Scientist: A phenylalanine on one of the target's strands lies in the middle of this site, with the last helix of a 92-residue minibinder running across it. The target is a bacterial CENP-V/GFA domain-containing protein.

Its sequence is: MPQKYIGSCHCGAVAFETELDTASCITCNCSMCGRAGTVLSFVPENAFHLQKGADELTDYLFHKEHIHHVFCQTCGIKPFAYAKGENGETTYAVNLRCLENLDIDSLTPQKVDGKSY

The starting binder is: GHEELLERFREFLRRLKEAVENGDEEALRELKKEAEELQKEIMQLKKEGKEEAMRRARRMLYRFVRQVAGMHQPHTYSQIMNLLYFALFFAQ

Modelled complex:
């Protein structure tokens, strides 16, 4: 059952709420995810609400894809990424390391081999 | 080819919807194994630059997500969705 979480970057300039199931998470060995060190869960847009800091994010696009890798411009933390669909729907990849009151070491992420593709 | 993969994905989503509607945890566990294979095949489409097929698969997933909104979503469902979202939207 998804539960509500509050998340933020380190300095607090970017904050969000999300509804997600933390028992379901992944890590990926691709170059971005590996360097950012993210533990990810994915939610549709109706389960993610940016509360603060939309203009505090730096947007890093690589491979000219539809994926927005965003970082707090002040502290450098990557709180989430998002991808826009054909009809404007947005899907969020949430960095679980940024959630309040979550023991990240209690999770058992599924490892995805993104680098082989 | 990829038309066969897209048809398999459509049928997979239909079966996933039924399993969610019925609370059928055994069916969900079987579907998770299929999702692991579908994830790899979808990521291969992305690697091959099959962008129209990717767009069609993304539209299927969005329609599916709207159809199951408000239903009970157990952990196994969430695990399946993480695999699919990664492959369709965030792989690379």
């Amino acid at each position: 059952m998804p539960q509500k979480y509050i998340g933020s970057c380190h300095c607090g300039a970017v904050a969000f709420e999300t509804e997600l199931d933390t028992a379901s998470c992944i890590t990926c060995n691709c170059s971005m995810c590996g360097r950012a060190g993210t533990v990810l869960s994915f939610v549709p847009e109706n389960a993610f609400h940016l509360q603060k800091g939309a203009d505090e994010l730096t947007d890093y696009l690589f491979h000219k894809e539809h994926i927005h890798h965003v970082f707090c411009q002040t502290c450098g933390i990557k709180p989430f990424a998002y991808a826009k669909g054909e009809n404007g729907e947005t899907t969020y990849a949430v960095n679980l390391r940024c959630l309040e009151n979550l023991d990240i070491d209690s999770l058992t992420p599924q490892k995805v081999d993104g680098k082989s593709y | 080819g990829h038309e066969e993969l897209l048809e398999r994905f459509r049928e997979f989503l239909r079966r996933l919807k039924e399993a969610v509607e019925n609370g059928d945890e055994e069916a969900l566990r079987e579907l998770k194994k299929e999702a692991e294979e579908l994830q790899k095949e979808i990521m291969q489409l992305k690697k091959e630059g099959k962008e129209e097929a990717m767009r069609r698969a993304r539209r299927m997933l969005y329609r599916f997500v709207r159809q199951v909104a408000g239903m009970h979503q157990p952990h196994t469902y969430s695990q399946i969705m993480n695999l699919l979202y990664f492959a369709l939207f965030f792989a690379q």

How are the edits judged?

Colleague: Each trial is compared with the incumbent, the best design so far. Every structure and outcome reflects how a prediction model sees the interface, and none is a laboratory measurement. That phenylalanine is target F42, beneath binder helix 4. Helix 2 rests against target Y117, and helix 3 faces target E86 and E89.

Scientist: The first trial is K40R+L83Q. Binder K40 leans on target Y117, and L83 grazes target Q110. What happens?

Colleague: The pair ranks about level with the start, which stays. R40 only brushes Y117, and Q83 remains marginal, so neither original contact seems decisive.

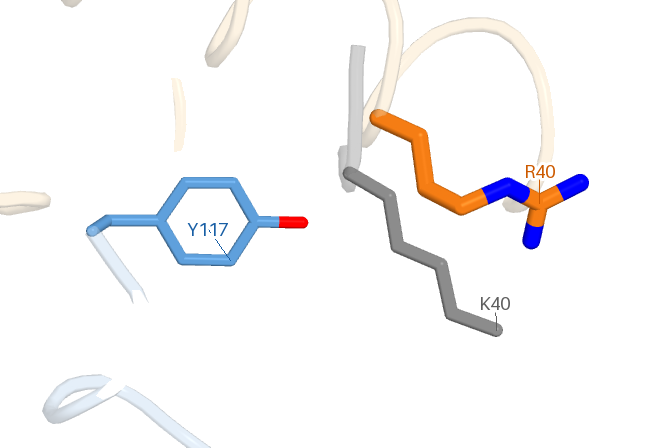
K40R is shown beside target Y117, with the old side chain gray, the new one orange and the target blue. Dashes in these pictures mark polar contacts in a single prediction; only those that persist from model to model count as bonds in the text.

Scientist: What about Y62R+L88R? Binder Y62 lies against target G85 and E89, hydrogen bonding to the E89 backbone and T91. Binder L88 has no steady partner.

Colleague: Predicted binding is far weaker, so the start remains. R62 forms a salt bridge with target E89 and R88 bonds to target T91, but the pose shifts and helix 2 loses some packing against Y117. The new polar links probably cannot repay that disturbance, though either edit could be responsible.

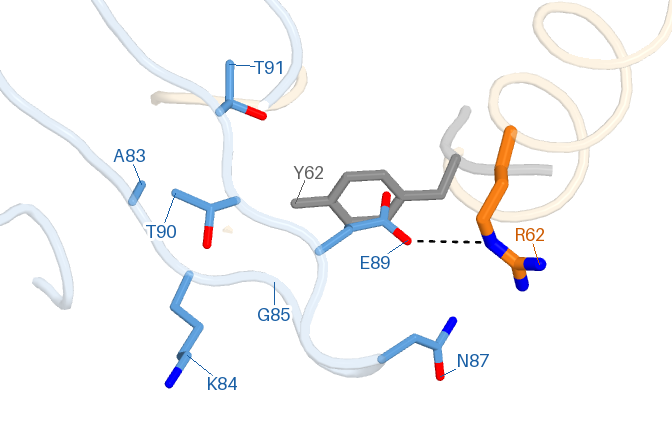
Y62R is shown near target G85, E89 and T91.

Scientist: In E36Y+F90M, binder E36 skims target Q110, while F90 sits in a pocket lined by target F42, I67, A81, Y82, A83, T91, Y92 and A93. How does it fare?

Colleague: It scores below the start and is dropped. Y36 hydrogen bonds to Q110, but M90 reaches only F42, I67, A81 and A93. A flexible methionine plausibly fills the pocket less fully than a flat ring.

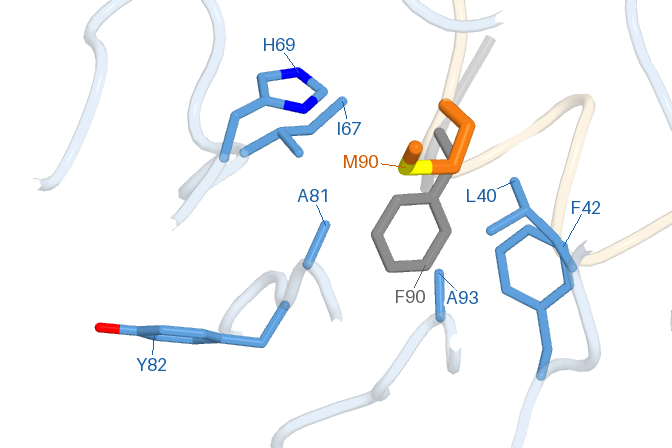
F90M is shown among target F42, I67, A81 and A93.

Scientist: And H75T? Binder H75, early in helix 4, hydrogen bonds to target D21 and rests against D21 and A23.

Colleague: Predicted affinity is much higher, making this the incumbent. T75 keeps the same contacts, while binder E36 gains a hydrogen bond to target Q110 and binder Q73 meets target P2. A compact hydroxyl side chain may let the helix settle better, but the local contacts do not explain so large a gain.

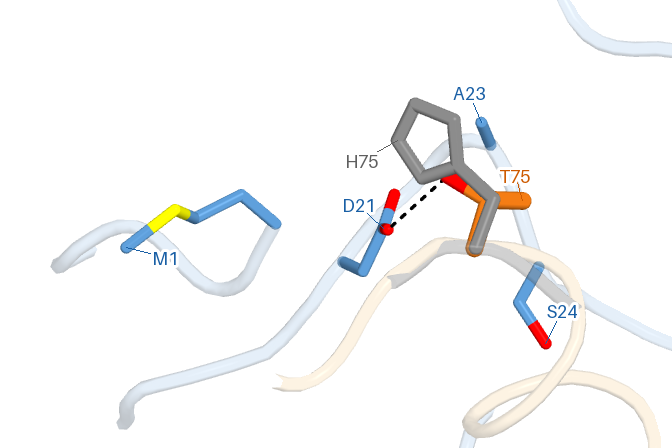
H75T is shown with target M1, D21, A23 and S24.

Scientist: With T75 in place, what does K32L do? Binder K32, in helix 2, just reaches target Q110.

Colleague: Predicted binding is essentially unchanged, and the edit is not kept. L32 has no lasting target contact, suggesting a peripheral position.

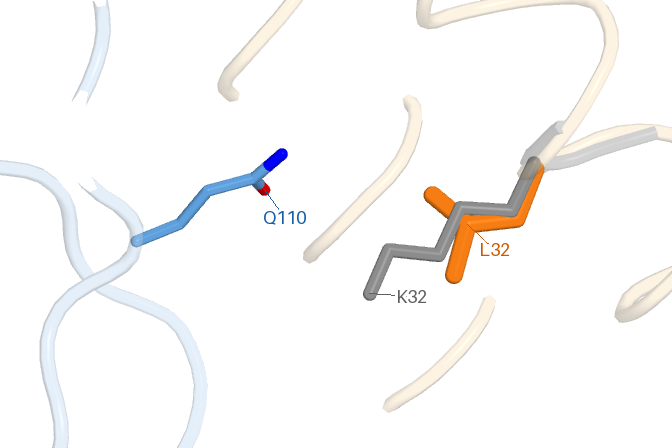
K32L is shown near target Q110.

Scientist: Y62F removes the hydroxyl from the binder tyrosine that bonds to target E89 and T91. What follows?

Colleague: It ranks alongside the incumbent, which stays. F62 loses those hydrogen bonds but still lies against target G85 and E89, so the hydroxyl appears dispensable.

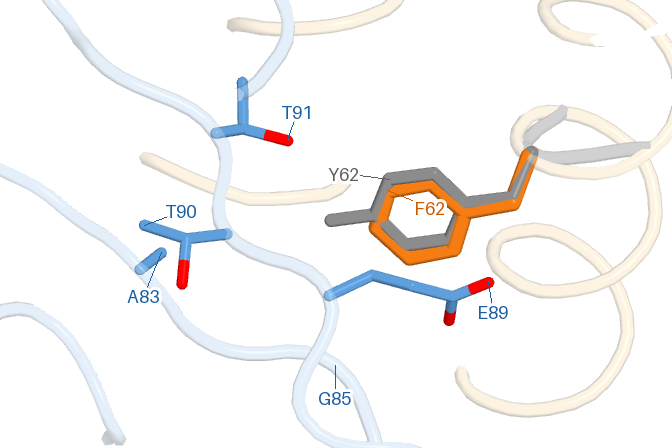
Y62F is shown beside target G85, E89 and T91.

Scientist: How about Q92A? Q92 ends the binder, in faint contact with target H63, I67 and Y117.

Colleague: Predicted affinity holds steady, and Q92 is retained. Alanine only grazes H63, and there seems to be little interaction to lose in this design.

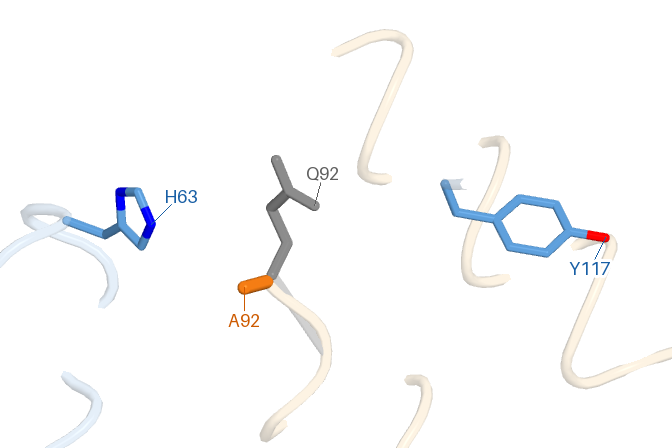
Q92A is shown with target H63 and Y117.

Scientist: Next is F89L+A91H. Binder F89 rests on target A83, and A91, just past helix 4, brushes target I67.

Colleague: Together they are predicted to boost binding, and both join T75 in the incumbent. L89 lies against target T91. H91 hydrogen bonds to the backbone of target G114 and nestles against G114 and Y117. Binder Q44 also reaches Y117, and binder Q92 bonds to the backbone of target F62. Histidine's polar ring may anchor the tail, but neither edit is tested alone, so the credit belongs to the pair.

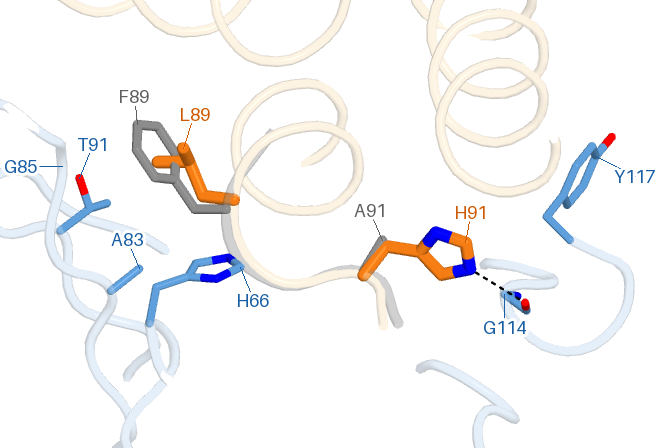
F89L+A91H is shown with target A83, T91, G114 and Y117.

Scientist: What of R59M? Binder R59, in helix 3, now forms a salt bridge with target E86.

Colleague: It scores about even with the incumbent and is left behind. M59 hardly meets E86, but binder R58 takes over the salt bridge, which probably compensates.

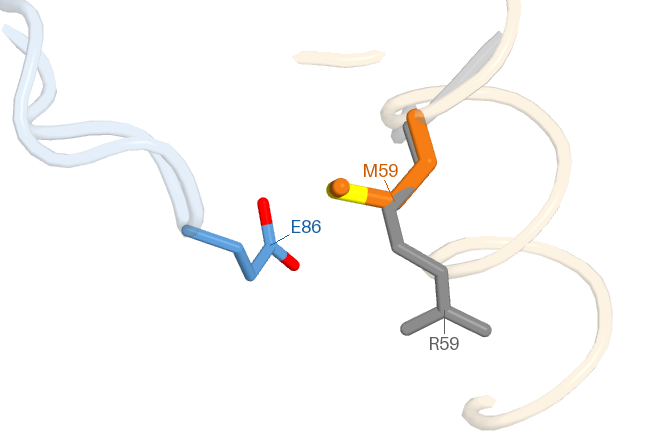
R59M is shown beside target E86.

Scientist: Then comes F86Q+H91Q. Binder F86 covers target I26, C28, F42 and V112, while H91 holds target G114 and Y117.

Colleague: Predicted binding is about as strong as before, and the incumbent stands. Q86 still meets I26, F42 and V112, whereas Q91 loses the G114 bond and only skims the target. Glutamine may be long enough to cover much of the same patch at 86. The result also cautions against crediting H91 alone for the earlier gain.

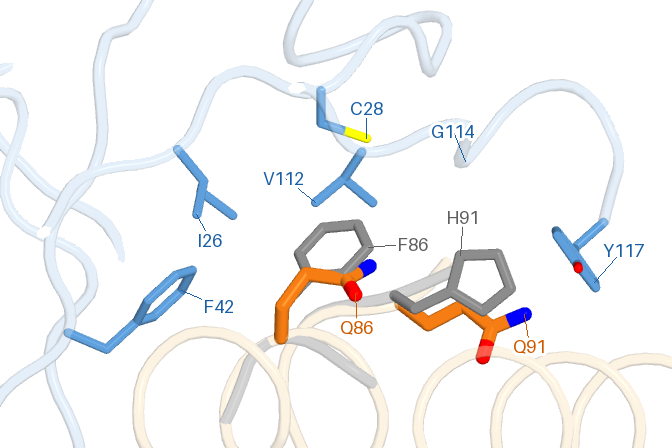
F86Q+H91Q is shown with target I26, C28, F42, V112, G114 and Y117.

Scientist: In M43H+Y85L, binder M43 contacts target Y117, and Y85 lies over target F42 and T91. Where does that rank?

Colleague: Far worse than the incumbent, so neither edit is kept. H43 and L85 retain the same partners, which leaves the cause unclear, although packing is lost elsewhere at target Y117, P2 and D21. Leucine may cover F42 less well than a ring, or histidine may fit less comfortably than pliable, nonpolar methionine.

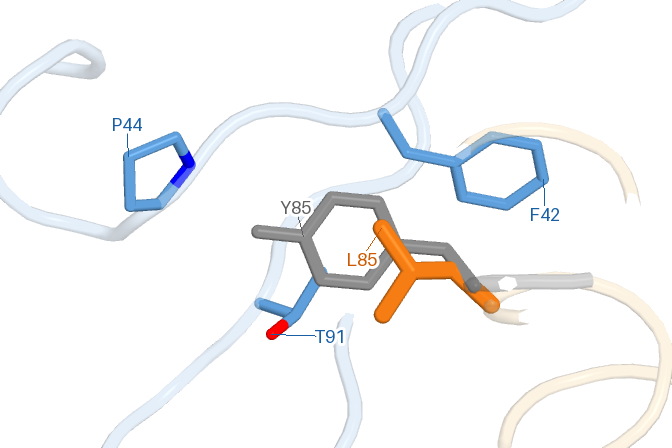
Y85L is shown with target F42, P44 and T91.

Scientist: And K47Q+F90L? Binder K47 bonds to the backbone of target S116 and touches Y117, while binder F90 occupies its pocket.

Colleague: Predicted affinity is much lower, and the pair is discarded. Q47 keeps Y117 but loses the S116 bond, and L90 contacts only target F42. An underfilled pocket is the likelier cause, since leucine is hydrophobic but lacks the ring's reach.

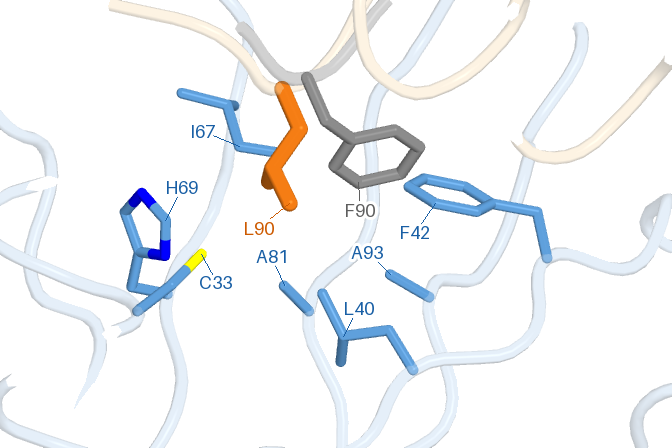
F90L is shown among target F42, I67, A81 and A93.

Scientist: Y62R+F90Y changes the binder ring lying on target G85 and E89, along with the one in the pocket. What is the outcome?

Colleague: The combination is predicted to diminish binding, so the incumbent remains. R62 touches only G85. Y90 keeps target F42, A81 and A93 but trades its other partners for C33, L40 and H69. The hydroxyl may force the ring to sit differently, though Y62R, also part of an earlier losing pair, could share the blame.

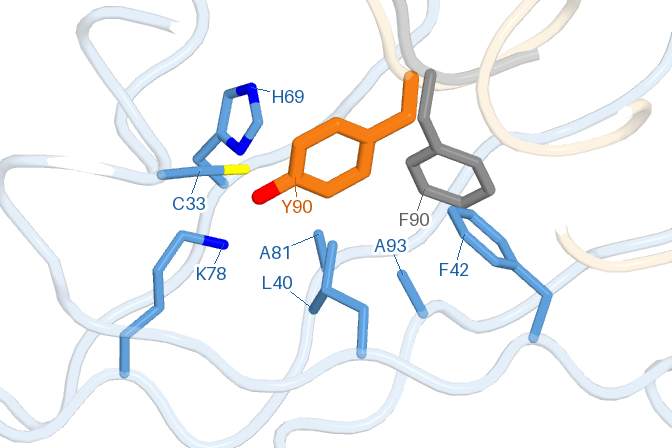
F90Y is shown among target C33, L40, F42, H69, A81 and A93.

Scientist: How does K46H+K47A do? Binder K46 grazes target K64, and K47 has its contacts with target S116 and Y117.

Colleague: It ranks much the same and is not adopted. H46 has no steady partner, and A47 still meets Y117 without the S116 bond. That bond looks expendable, which points further toward F90L as the trouble in K47Q+F90L.

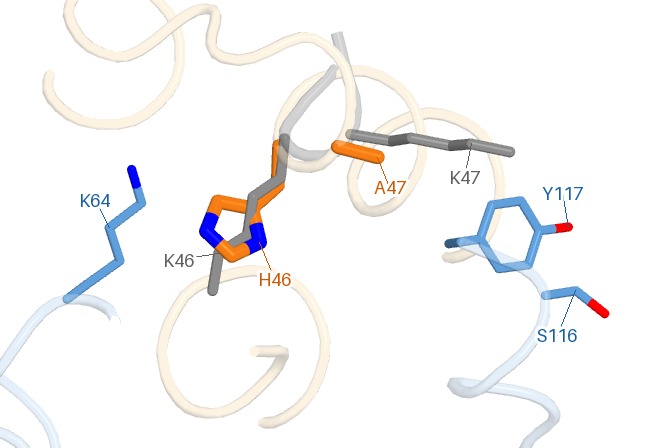
K46H+K47A is shown with target K64, S116 and Y117.

Scientist: What about F90S alone, replacing the binder ring that spans the pocket from target F42 to I67 and A83?

Colleague: It scores far below the incumbent, and F90 stays. S90 scarcely reaches I67. Binder N82 also loses its packing against F42, and H91 its bond to target G114. A small polar side chain presumably leaves the pocket empty and loosens its neighbours.

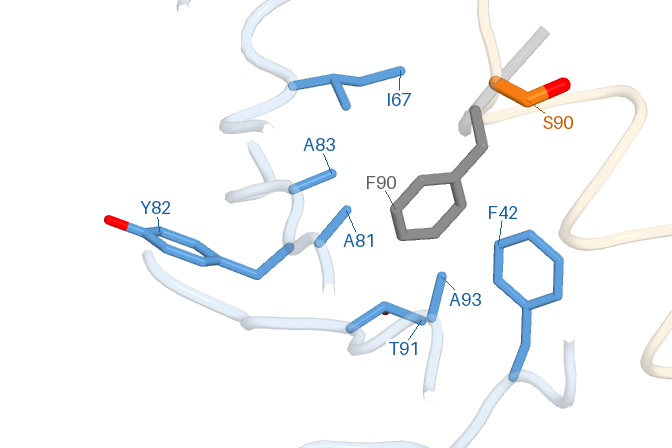
F90S is shown among target F42, I67, A81, Y82, A83, T91 and A93.

Scientist: And K40R by itself, where binder K40 leans on target Y117?

Colleague: Predicted affinity is about equal, so K40 is retained. R40 also rests on Y117, and either long, positive side chain seems to serve.

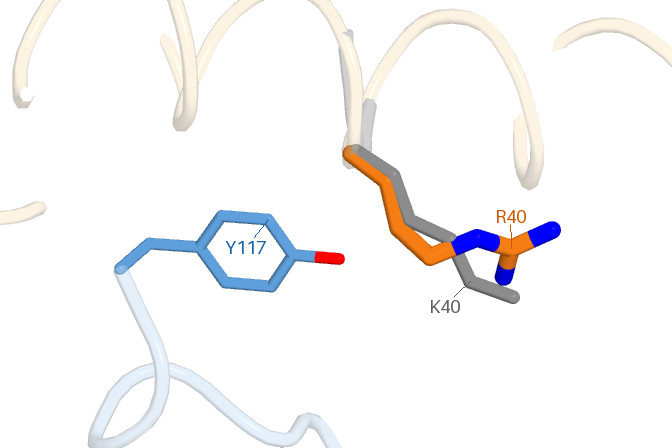
K40R is shown next to target Y117.

Scientist: Which design comes out best overall?

Colleague: The one carrying H75T+F89L+A91H. It ranks far better than the start, and its interface is predicted with confidence.

Its sequence is: GHEELLERFREFLRRLKEAVENGDEEALRELKKEAEELQKEIMQLKKEGKEEAMRRARRMLYRFVRQVAGMHQPTTYSQIMNLLYFALLFHQ

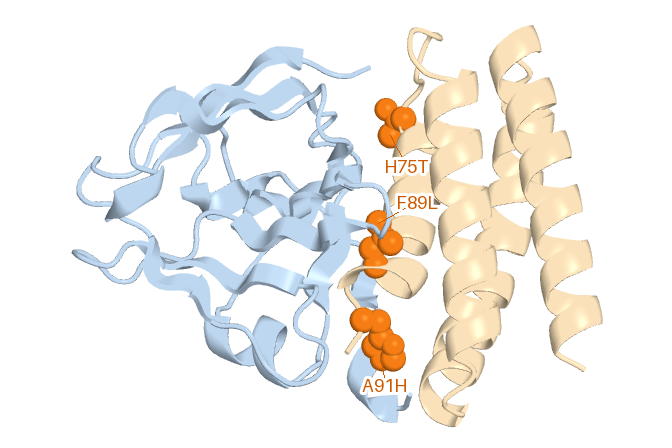
The whole final complex is shown with the target pale blue, the binder pale orange and the side chains changed by H75T+F89L+A91H as orange spheres.

Scientist: So what does this target want from a binder?

Colleague: The predictions favor a helix laid across target F42, with phenylalanine at binder position 90 filling the adjoining pocket. They prefer threonine to histidine at 75, facing target D21, and favor L89 and H91 as a pair. Binder Q79 and N82 hydrogen bond to target S24, though neither is varied. Binder Y85 and M43 are best kept, since changing them together is very costly, and position 62 accepts an aromatic ring with or without its hydroxyl.

Binder positions 32, 40, 46 and 59 tolerate the replacements tried, as do 47 with alanine and 86 with glutamine, each within a pair. The predictions argue against serine at 90 most directly, and against methionine, leucine or tyrosine there and arginine at 62 on the evidence of paired edits. Above all, they disfavor giving up a well-fitted ring in the pocket, even when new contacts appear elsewhere.